Shaping a minibinder against a YolD-like protein

Our target is a YolD-like family protein from Peribacillus, or possibly one domain of it: MINDRGAKKWTSIMLPEHVKLLSAWTEEQKLVEKPVLDEQELERIRILVMDSLNYTLPIRVVYWKDGLFTKRTGIVAKVDELNKLIKLDLLSGETFIPIDSIKSVRI

We start from this 91-residue helical minibinder: SEEEKEMAKTLLKILIPILKAYIEIMEKMIKEGKVDVKILKEATKVLFVVAVLLDELDDDEKDEEIVRLAKEVEKLKKEAVEKIMKLKRMQ

Here is the predicted structure of the unmutated complex.
């Protein structure tokens, strides 16, 4: 709840200038490092990515981007091994996800 | 918002019979050893919409009807996934 509204709940309590500083500090504290996965986790991700590609099944991908985890639901259209990317087709558009940034995948 | 919650309930209620119908059709295709590619593509599109809707629902949703409907849709989604995988292997 607090994260969804950022510092908005807290901002109603503080002076405007302190709210801006607190909000920036709070957002900085939420940044995370790129995930490091063990071999079992990587294999599970590979299997599910290939299942999406081979069976045309939607998957939910959680991946790291610019210090935050992003969630996207789509169907894997291509696995680009040279550039180490997957192409994920969305209901409207597409996105490219670096394979080494993926934290988890599920159907 | 309450308006968004009512829309979600409506969509979930509509998706349940649609998913059940596609699961039944796909079960028949599996039993008969025949794959209708057009119907398989339609089922996949329905499943895509279902997956997006389920992801848009808040993980900590407390509306009991939404939680109940979402659980039933999730169950049907898993069944549809199994059928799609079987049909793709038959192609």
């Amino acid at each position: 709840m607090i994260n969804d509204r950022g510092a908005k709940k807290w901002t109603s309590i503080m002076l405007p200038e302190h709210v801006k500083l607190l909000s920036a500090w709070t957002e900085e504290q939420k940044l995370v490092e790129k995930p490091v996965l063990d071999e079992q986790e990587l294999e599970r991700i590979r299997i599910l990515v290939m299942d999406s590609l081979n069976y045309t099944l939607p998957i939910r991908v959680v991946y790291w981007k610019d210090g935050l985890f992003t969630k996207r639901t789509g169907i894997v259209a291509k696995v680009d091994e040279l550039n180490k990317l997957i192409k994920l087709d969305l209901l409207s558009g597409e996105t490219f996800i670096p394979i080494d940034s993926i934290k988890s995948v599920r159907i | 918002s309450e308006e968004e919650k009512e829309m979600a309930k409506t969509l979930l209620k509509i998706l349940i019979p649609i998913l059940k119908a596609y699961i039944e059709i796909m079960e028949k295709m599996i039993k008969e050893g025949k794959v209708d590619v057009k119907i398989l593509k339609e089922a996949t599109k329905v499943l895509f919409v279902v997956a997006v809707l389920l992801d848009e629902l808040d993980d900590d949703e407390k509306d009991e009807e939404i939680v109940r409907l979402a659980k039933e849709v999730e169950k049907l989604k898993k069944e549809a996934v199994e059928k799609i995988m079987k049909l793709k292997r038959m192609q």

The site on the target comprises Tyr55 in a helix, a loop running from Thr56 to Pro58, strand residues Arg60 and Thr73 to Ile75, and further contacts at Leu90, Leu91 and Ile107. The binder meets it with its second and third helices. All the structures and effects we discuss come from computation, and none has been measured by experiment. Each candidate is built from, and compared with, the best design so far, which we call the reference.

We begin with Phe48→Leu/Lys88→Tyr, and predicted binding is improved. On the binder's second helix, Phe48 lies against the target's Gly74, Ile75, Leu90 and Leu91. Leucine gives up Leu90 but reaches Pro58 and Thr73, so a branched side chain may fit this surface better than a flat ring. On the third helix, Tyr88 keeps lysine's contact with target Tyr55 but loses its hydrogen bond to Thr56. Either swap could be responsible, and both enter the reference.

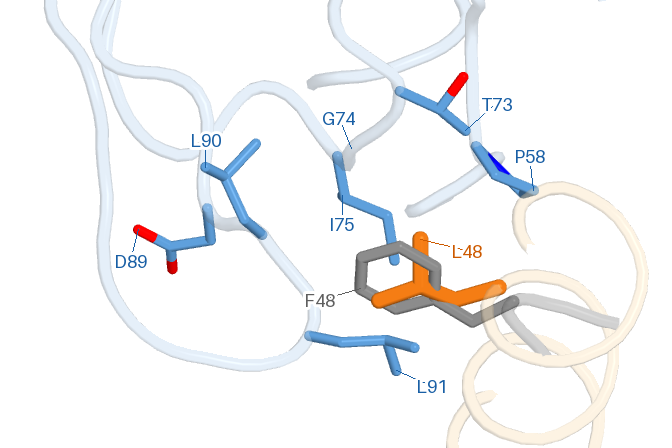
Phe48→Leu near target Pro58, Thr73 and Leu91, with the old side chain in gray, the new one in orange and target residues in blue. The close-ups each come from a single predicted structure, whose polar contacts are dashed; the discussion ignores those that don't recur across predictions.

With Leu48→Phe/Met85→Trp, the candidate is predicted to bind more weakly. Phenylalanine regains target Leu90 at the expense of Pro58 and Thr73, and the binder's Val52 also loses Thr73. Tryptophan keeps methionine's contacts with target Tyr55 and Leu57 and adds Ile107, yet the pair is still a net loss, so we keep the reference.

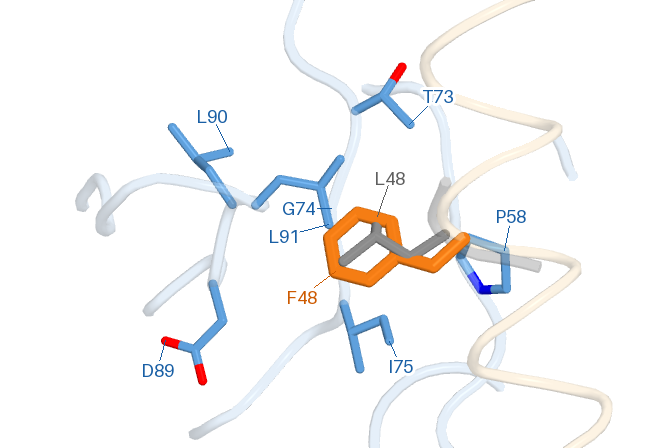
Leu48→Phe beside target Pro58, Thr73 to Ile75, Leu90 and Leu91.

Next comes Val52→Leu/Tyr88→Phe, which is predicted to be harmful. Both positions keep their partners on the target, Thr73 and Leu91 for position 52 and Tyr55 for position 88. However, the binder's Leu48 loses target Ile75. Perhaps the larger residue one turn away nudges it aside, though the missing tyrosine hydroxyl could also matter.

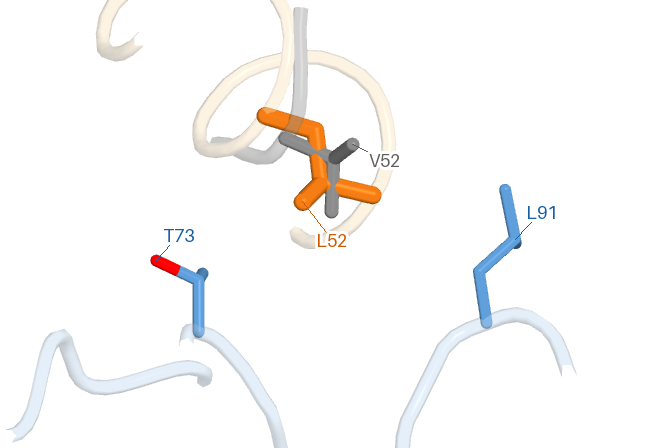
Val52→Leu with target Thr73 and Leu91.

For Leu47→Glu/Leu48→Tyr, predicted binding is sharply reduced. Both leucines touch target Pro58 in the reference, but this candidate cannot be placed reliably, so we have no new contacts to read. A charge against the nonpolar proline ring, with a bulky aromatic next door, is a plausible cause.

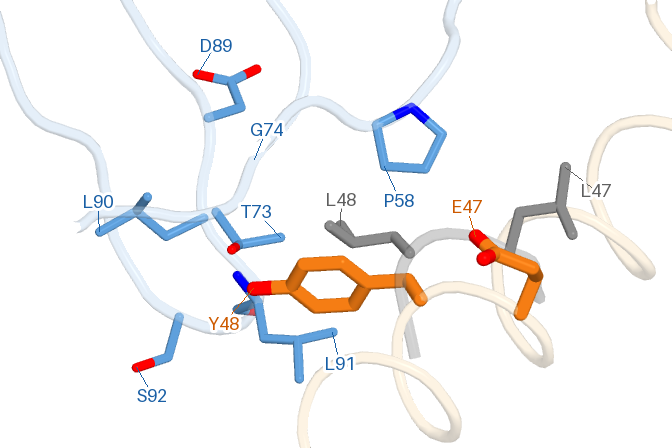
Leu47→Glu/Leu48→Tyr, laid onto the reference pose, near target Pro58, Thr73 and Leu91.

The candidate carrying Lys41→Leu/Thr44→Ser is predicted to bind much more tightly. Lys41, on the binder's second helix, has no lasting contact, whereas leucine rests on target Thr56. Serine keeps threonine's contact with that same residue and adds a hydrogen bond to its backbone. Shedding a methyl group may let the hydroxyl line up while leucine covers the loop alongside. We cannot divide the credit, and we carry both forward.

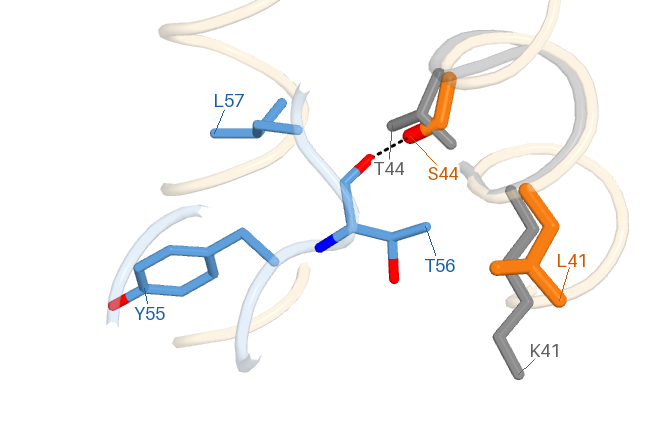
Lys41→Leu/Thr44→Ser beside target Tyr55, Thr56 and Leu57.

Now take Leu41→Arg/Leu47→Asp/Leu48→Ile, where predicted binding is greatly reduced. The original leucines cover target Thr56, Pro58 and the patch around Gly74, and without them no dependable complex emerges. Charges at positions 41 and 47 probably suit those surfaces poorly, and isoleucine branches closer to the backbone than leucine does, but any of these could contribute.

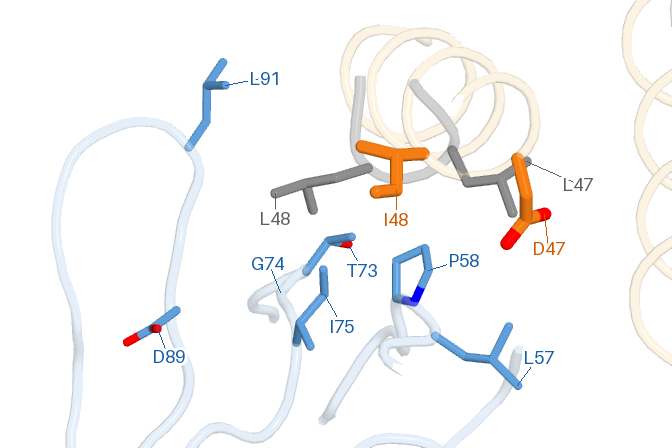
Leu47→Asp/Leu48→Ile near target Leu57, Pro58, Ile75 and Leu91.

Asp59→Glu/Lys78→Gln leaves predicted binding essentially unchanged. Position 59 sits in a binder loop and position 78 on the third helix, and neither holds on to the target before or after. That fits the lack of effect, and the reference stays.

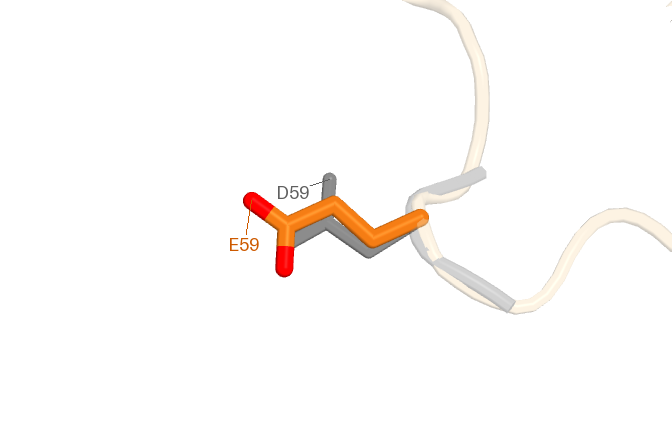
Asp59→Glu, with no target residue close enough to be drawn.

Leu48→Tyr/Val49→Ile is predicted to be very harmful. Tyrosine trades target Pro58 for Leu90 and hydrogen bonds to the backbone of Asp89 and Leu91, while the binder's Asp58 gains a salt bridge with target Arg60. Meanwhile, binder Val52 loses Thr73, and Ile49 lacks even valine's faint touch on Leu91. New polar bonds evidently do not guarantee a better interface, and the ring may be disturbing the nonpolar fit around it.

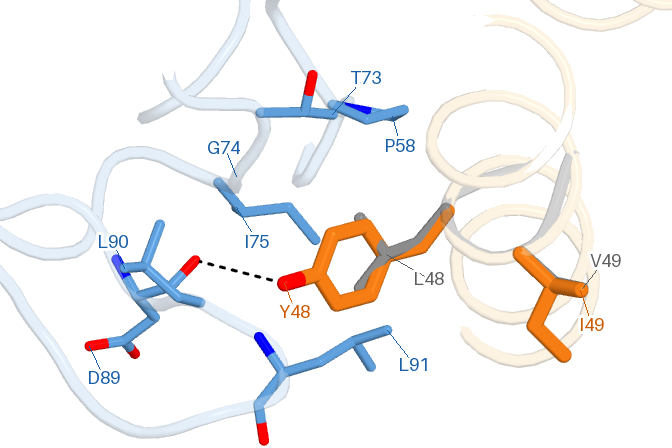
Leu48→Tyr/Val49→Ile, with the old binder laid onto the new pose, near target Pro58, Asp89 and Leu91.

The pair Asp59→Glu/Met85→Lys is predicted to be harmless, with no clear gain. The binder's position 59 again stays clear of the target. Lysine's long carbon chain keeps methionine's contacts with target Tyr55 and Leu57, and its charged tip forms a salt bridge with target Asp51. Such an exposed bridge may barely repay the water it displaces. Neither swap is adopted here.

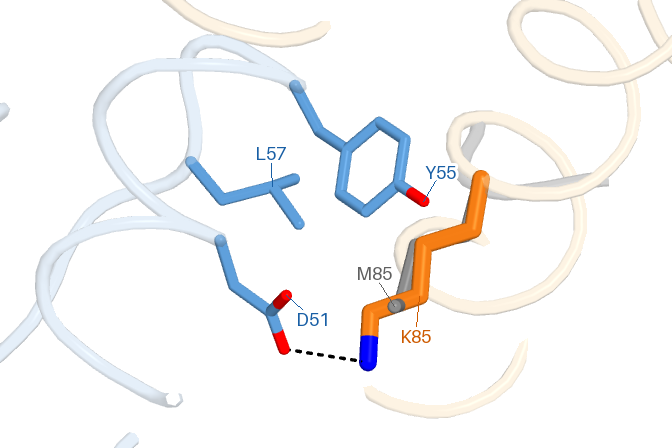
Met85→Lys with target Asp51, Tyr55 and Leu57.

With Leu41→His/Ser44→Val, we get a candidate predicted to bind far more weakly. Histidine loses leucine's hold on target Thr56. Valine still touches that residue but has no hydroxyl to bond with its backbone. The binder's Leu48 also loses Thr73, and although binder Tyr88 picks up a hydrogen bond to Thr56, it does not compensate. This supports the value of leucine and serine together at this loop.

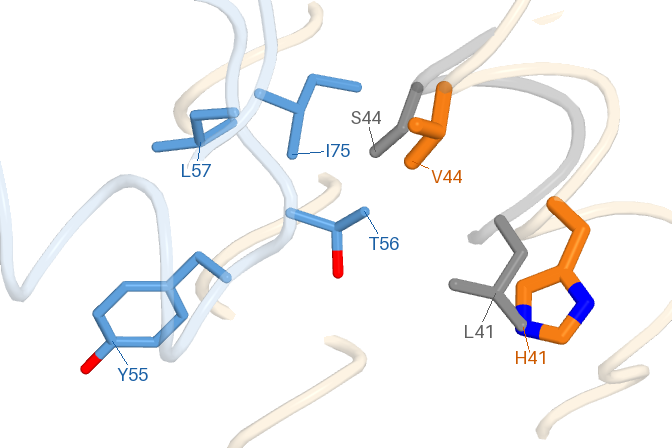
Leu41→His/Ser44→Val near target Tyr55, Thr56, Leu57 and Ile75.

Ile84→Phe/Arg89→Asn reduces predicted binding severely. In the reference, these third-helix residues differ in their roles: Ile84 sits on target Leu57, while Arg89 only grazes Tyr55. The candidate's placement is too uncertain to interpret, so crowding by the phenylalanine ring is a reasonable guess and no more.

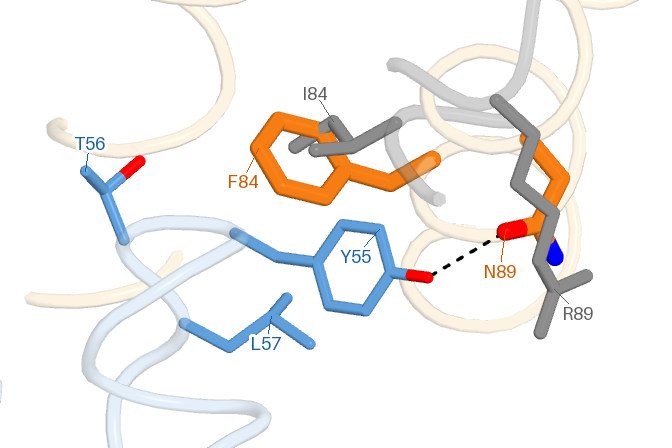
Ile84→Phe/Arg89→Asn beside target Tyr55, Thr56 and Leu57.

When we try Leu48→Met/Arg68→Glu/Lys77→Tyr, predicted binding again falls a long way. Methionine gains target Leu90 but lets go of Pro58 and Ile75. On the binder's third helix, Tyr77 lies against target Pro58 and Ile107, but gives up lysine's hydrogen bond to the Ile107 backbone. Position 68 stays away from the target, so the losses at 48 and 77 are the likelier causes.

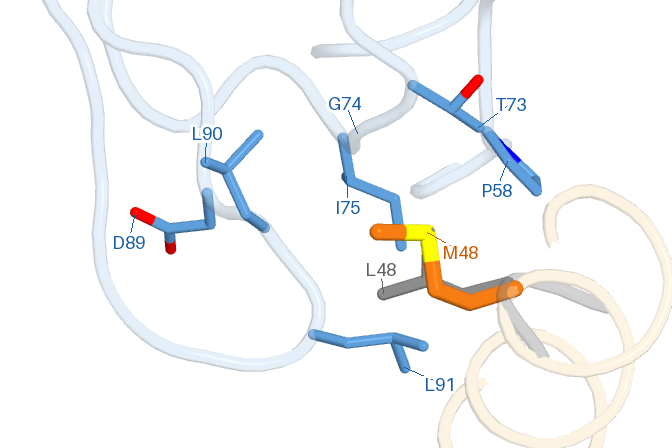
Leu48→Met with target Pro58, Thr73 to Ile75, Leu90 and Leu91.

Lys77→Asp/Val81→Ile gives a candidate predicted to bind much more weakly. The reference holds target Ile107 through Lys77's hydrogen bond and through Val81, which also touches Leu57. The candidate finds no trustworthy binding position. Aspartate is short and cannot donate that bond, and because Ile107 ends the modelled chain, a terminal carboxylate might repel it. Isoleucine's extra bulk could contribute too.

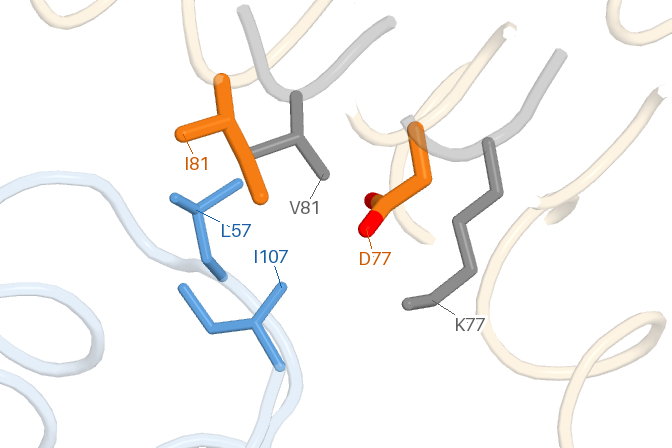
Lys77→Asp/Val81→Ile, laid onto the reference pose, beside target Leu57 and Ile107.

For Leu48→His/Val49→Leu/Tyr88→Phe, predicted binding is markedly reduced. Histidine behaves like phenylalanine at position 48, reaching target Leu90 while missing Pro58 and Thr73, and it is more polar besides. Leu49 only brushes target Leu91, as valine does, and Phe88 stays on Tyr55. The contacts point toward position 48 without isolating it.

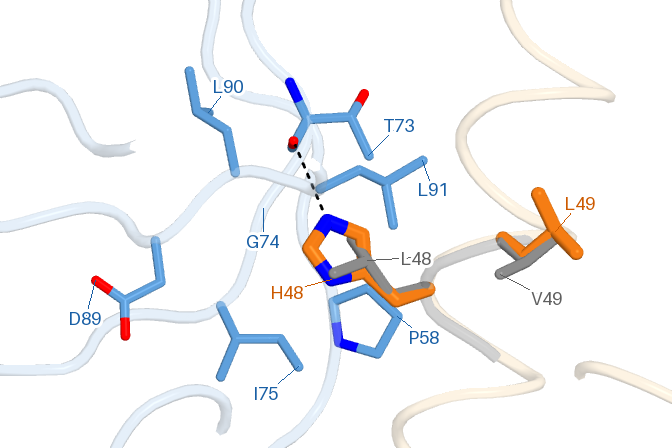
Leu48→His/Val49→Leu near target Pro58, Thr73, Leu90 and Leu91.

With Val49→Ile/Ala51→Met/Met85→Lys, predicted binding is improved. The binder's small Ala51 touches only target Pro58, whereas methionine extends to Ile59, Thr73 and Ile107 as well. Ile49 now settles on target Leu91, and Lys85 again bridges to target Asp51 while covering Tyr55 and Leu57. Binder Lys77 adds packing against Ile107, and binder Asp55 loses packing against Arg60 but keeps its salt bridge. Since Lys85 made little difference earlier, filling space with Met51 is an attractive explanation, though it is never tested alone. All three swaps join the reference.

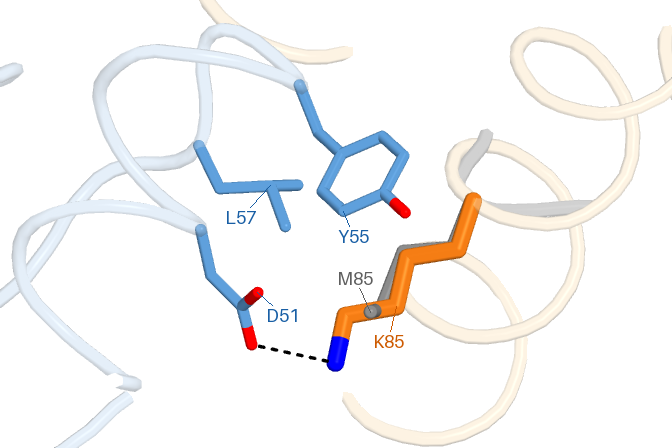
Met85→Lys beside target Asp51, Tyr55 and Leu57.

Leu48→Phe/Met51→Phe/Lys85→Gly is predicted to be highly harmful. No convincing complex is found, so we can only reason from the reference. Rigid rings replace the leucine and methionine that share target Pro58 and Thr73, and they may crowd each other. Glycine removes the side chain that meets target Asp51, Tyr55 and Leu57, and it also tends to destabilize helices.

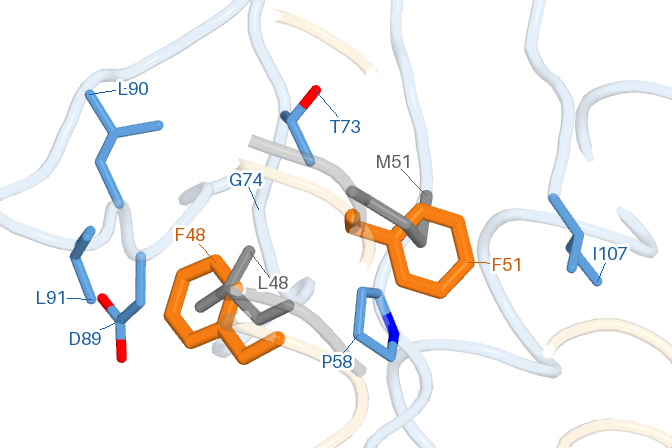
Leu48→Phe/Met51→Phe near target Pro58, Thr73, Leu91 and Ile107.

The best design overall therefore carries Lys41→Leu/Thr44→Ser/Phe48→Leu/Val49→Ile/Ala51→Met/Met85→Lys/Lys88→Tyr. Its interface is modelled with confidence, and it is predicted to bind much more tightly than our starting point.

Here is its sequence: SEEEKEMAKTLLKILIPILKAYIEIMEKMIKEGKVDVKILLEASKVLLIVMVLLDELDDDEKDEEIVRLAKEVEKLKKEAVEKIKKLYRMQ

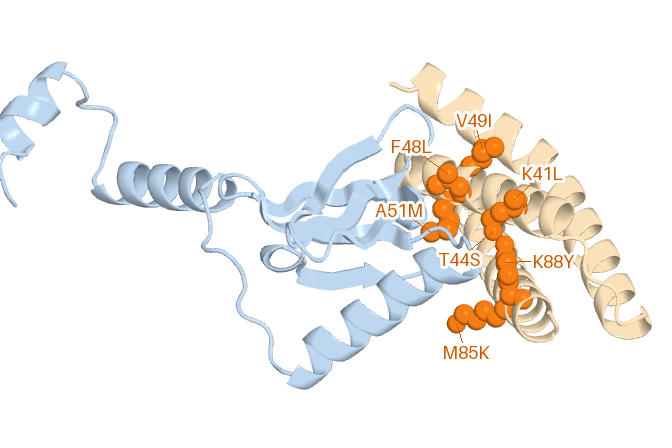
The whole final complex, with the target in pale blue, the binder in pale orange and side chains that differ from the start as orange spheres.

So what does this target want? Along the binder's second helix, the predictions favor a nonpolar face centered on Leu48, spanning target Pro58, Thr73 to Ile75 and Leu91, with Leu47, Ile49, Val52 and a long, flexible Met51 around it. At one end, they favor Leu41 against target Thr56 and a small Ser44 bonding to its backbone. At the other, binder Asp55 pairs with target Arg60 and Thr73, although it is never varied.

On the third helix, the favored arrangement has Lys77 donating a hydrogen bond to the target's Ile107 backbone, compact Val81 and Ile84 on target Leu57, and Tyr88 on target Tyr55. Binder position 85 accommodates a long chain, either methionine or lysine, while the swaps at 59 and 78 make little difference.

The predictions argue against rings at binder position 48, acidic residues at 47 or 77, charged or polar residues at 41, and extra bulk at 52, 81 or 84. Because these swaps come in combinations, each warning is an inference. Above all, the predictions favor a close nonpolar fit with its backbone hydrogen bonds intact, and extra polar contacts do not appear to make up for losing it.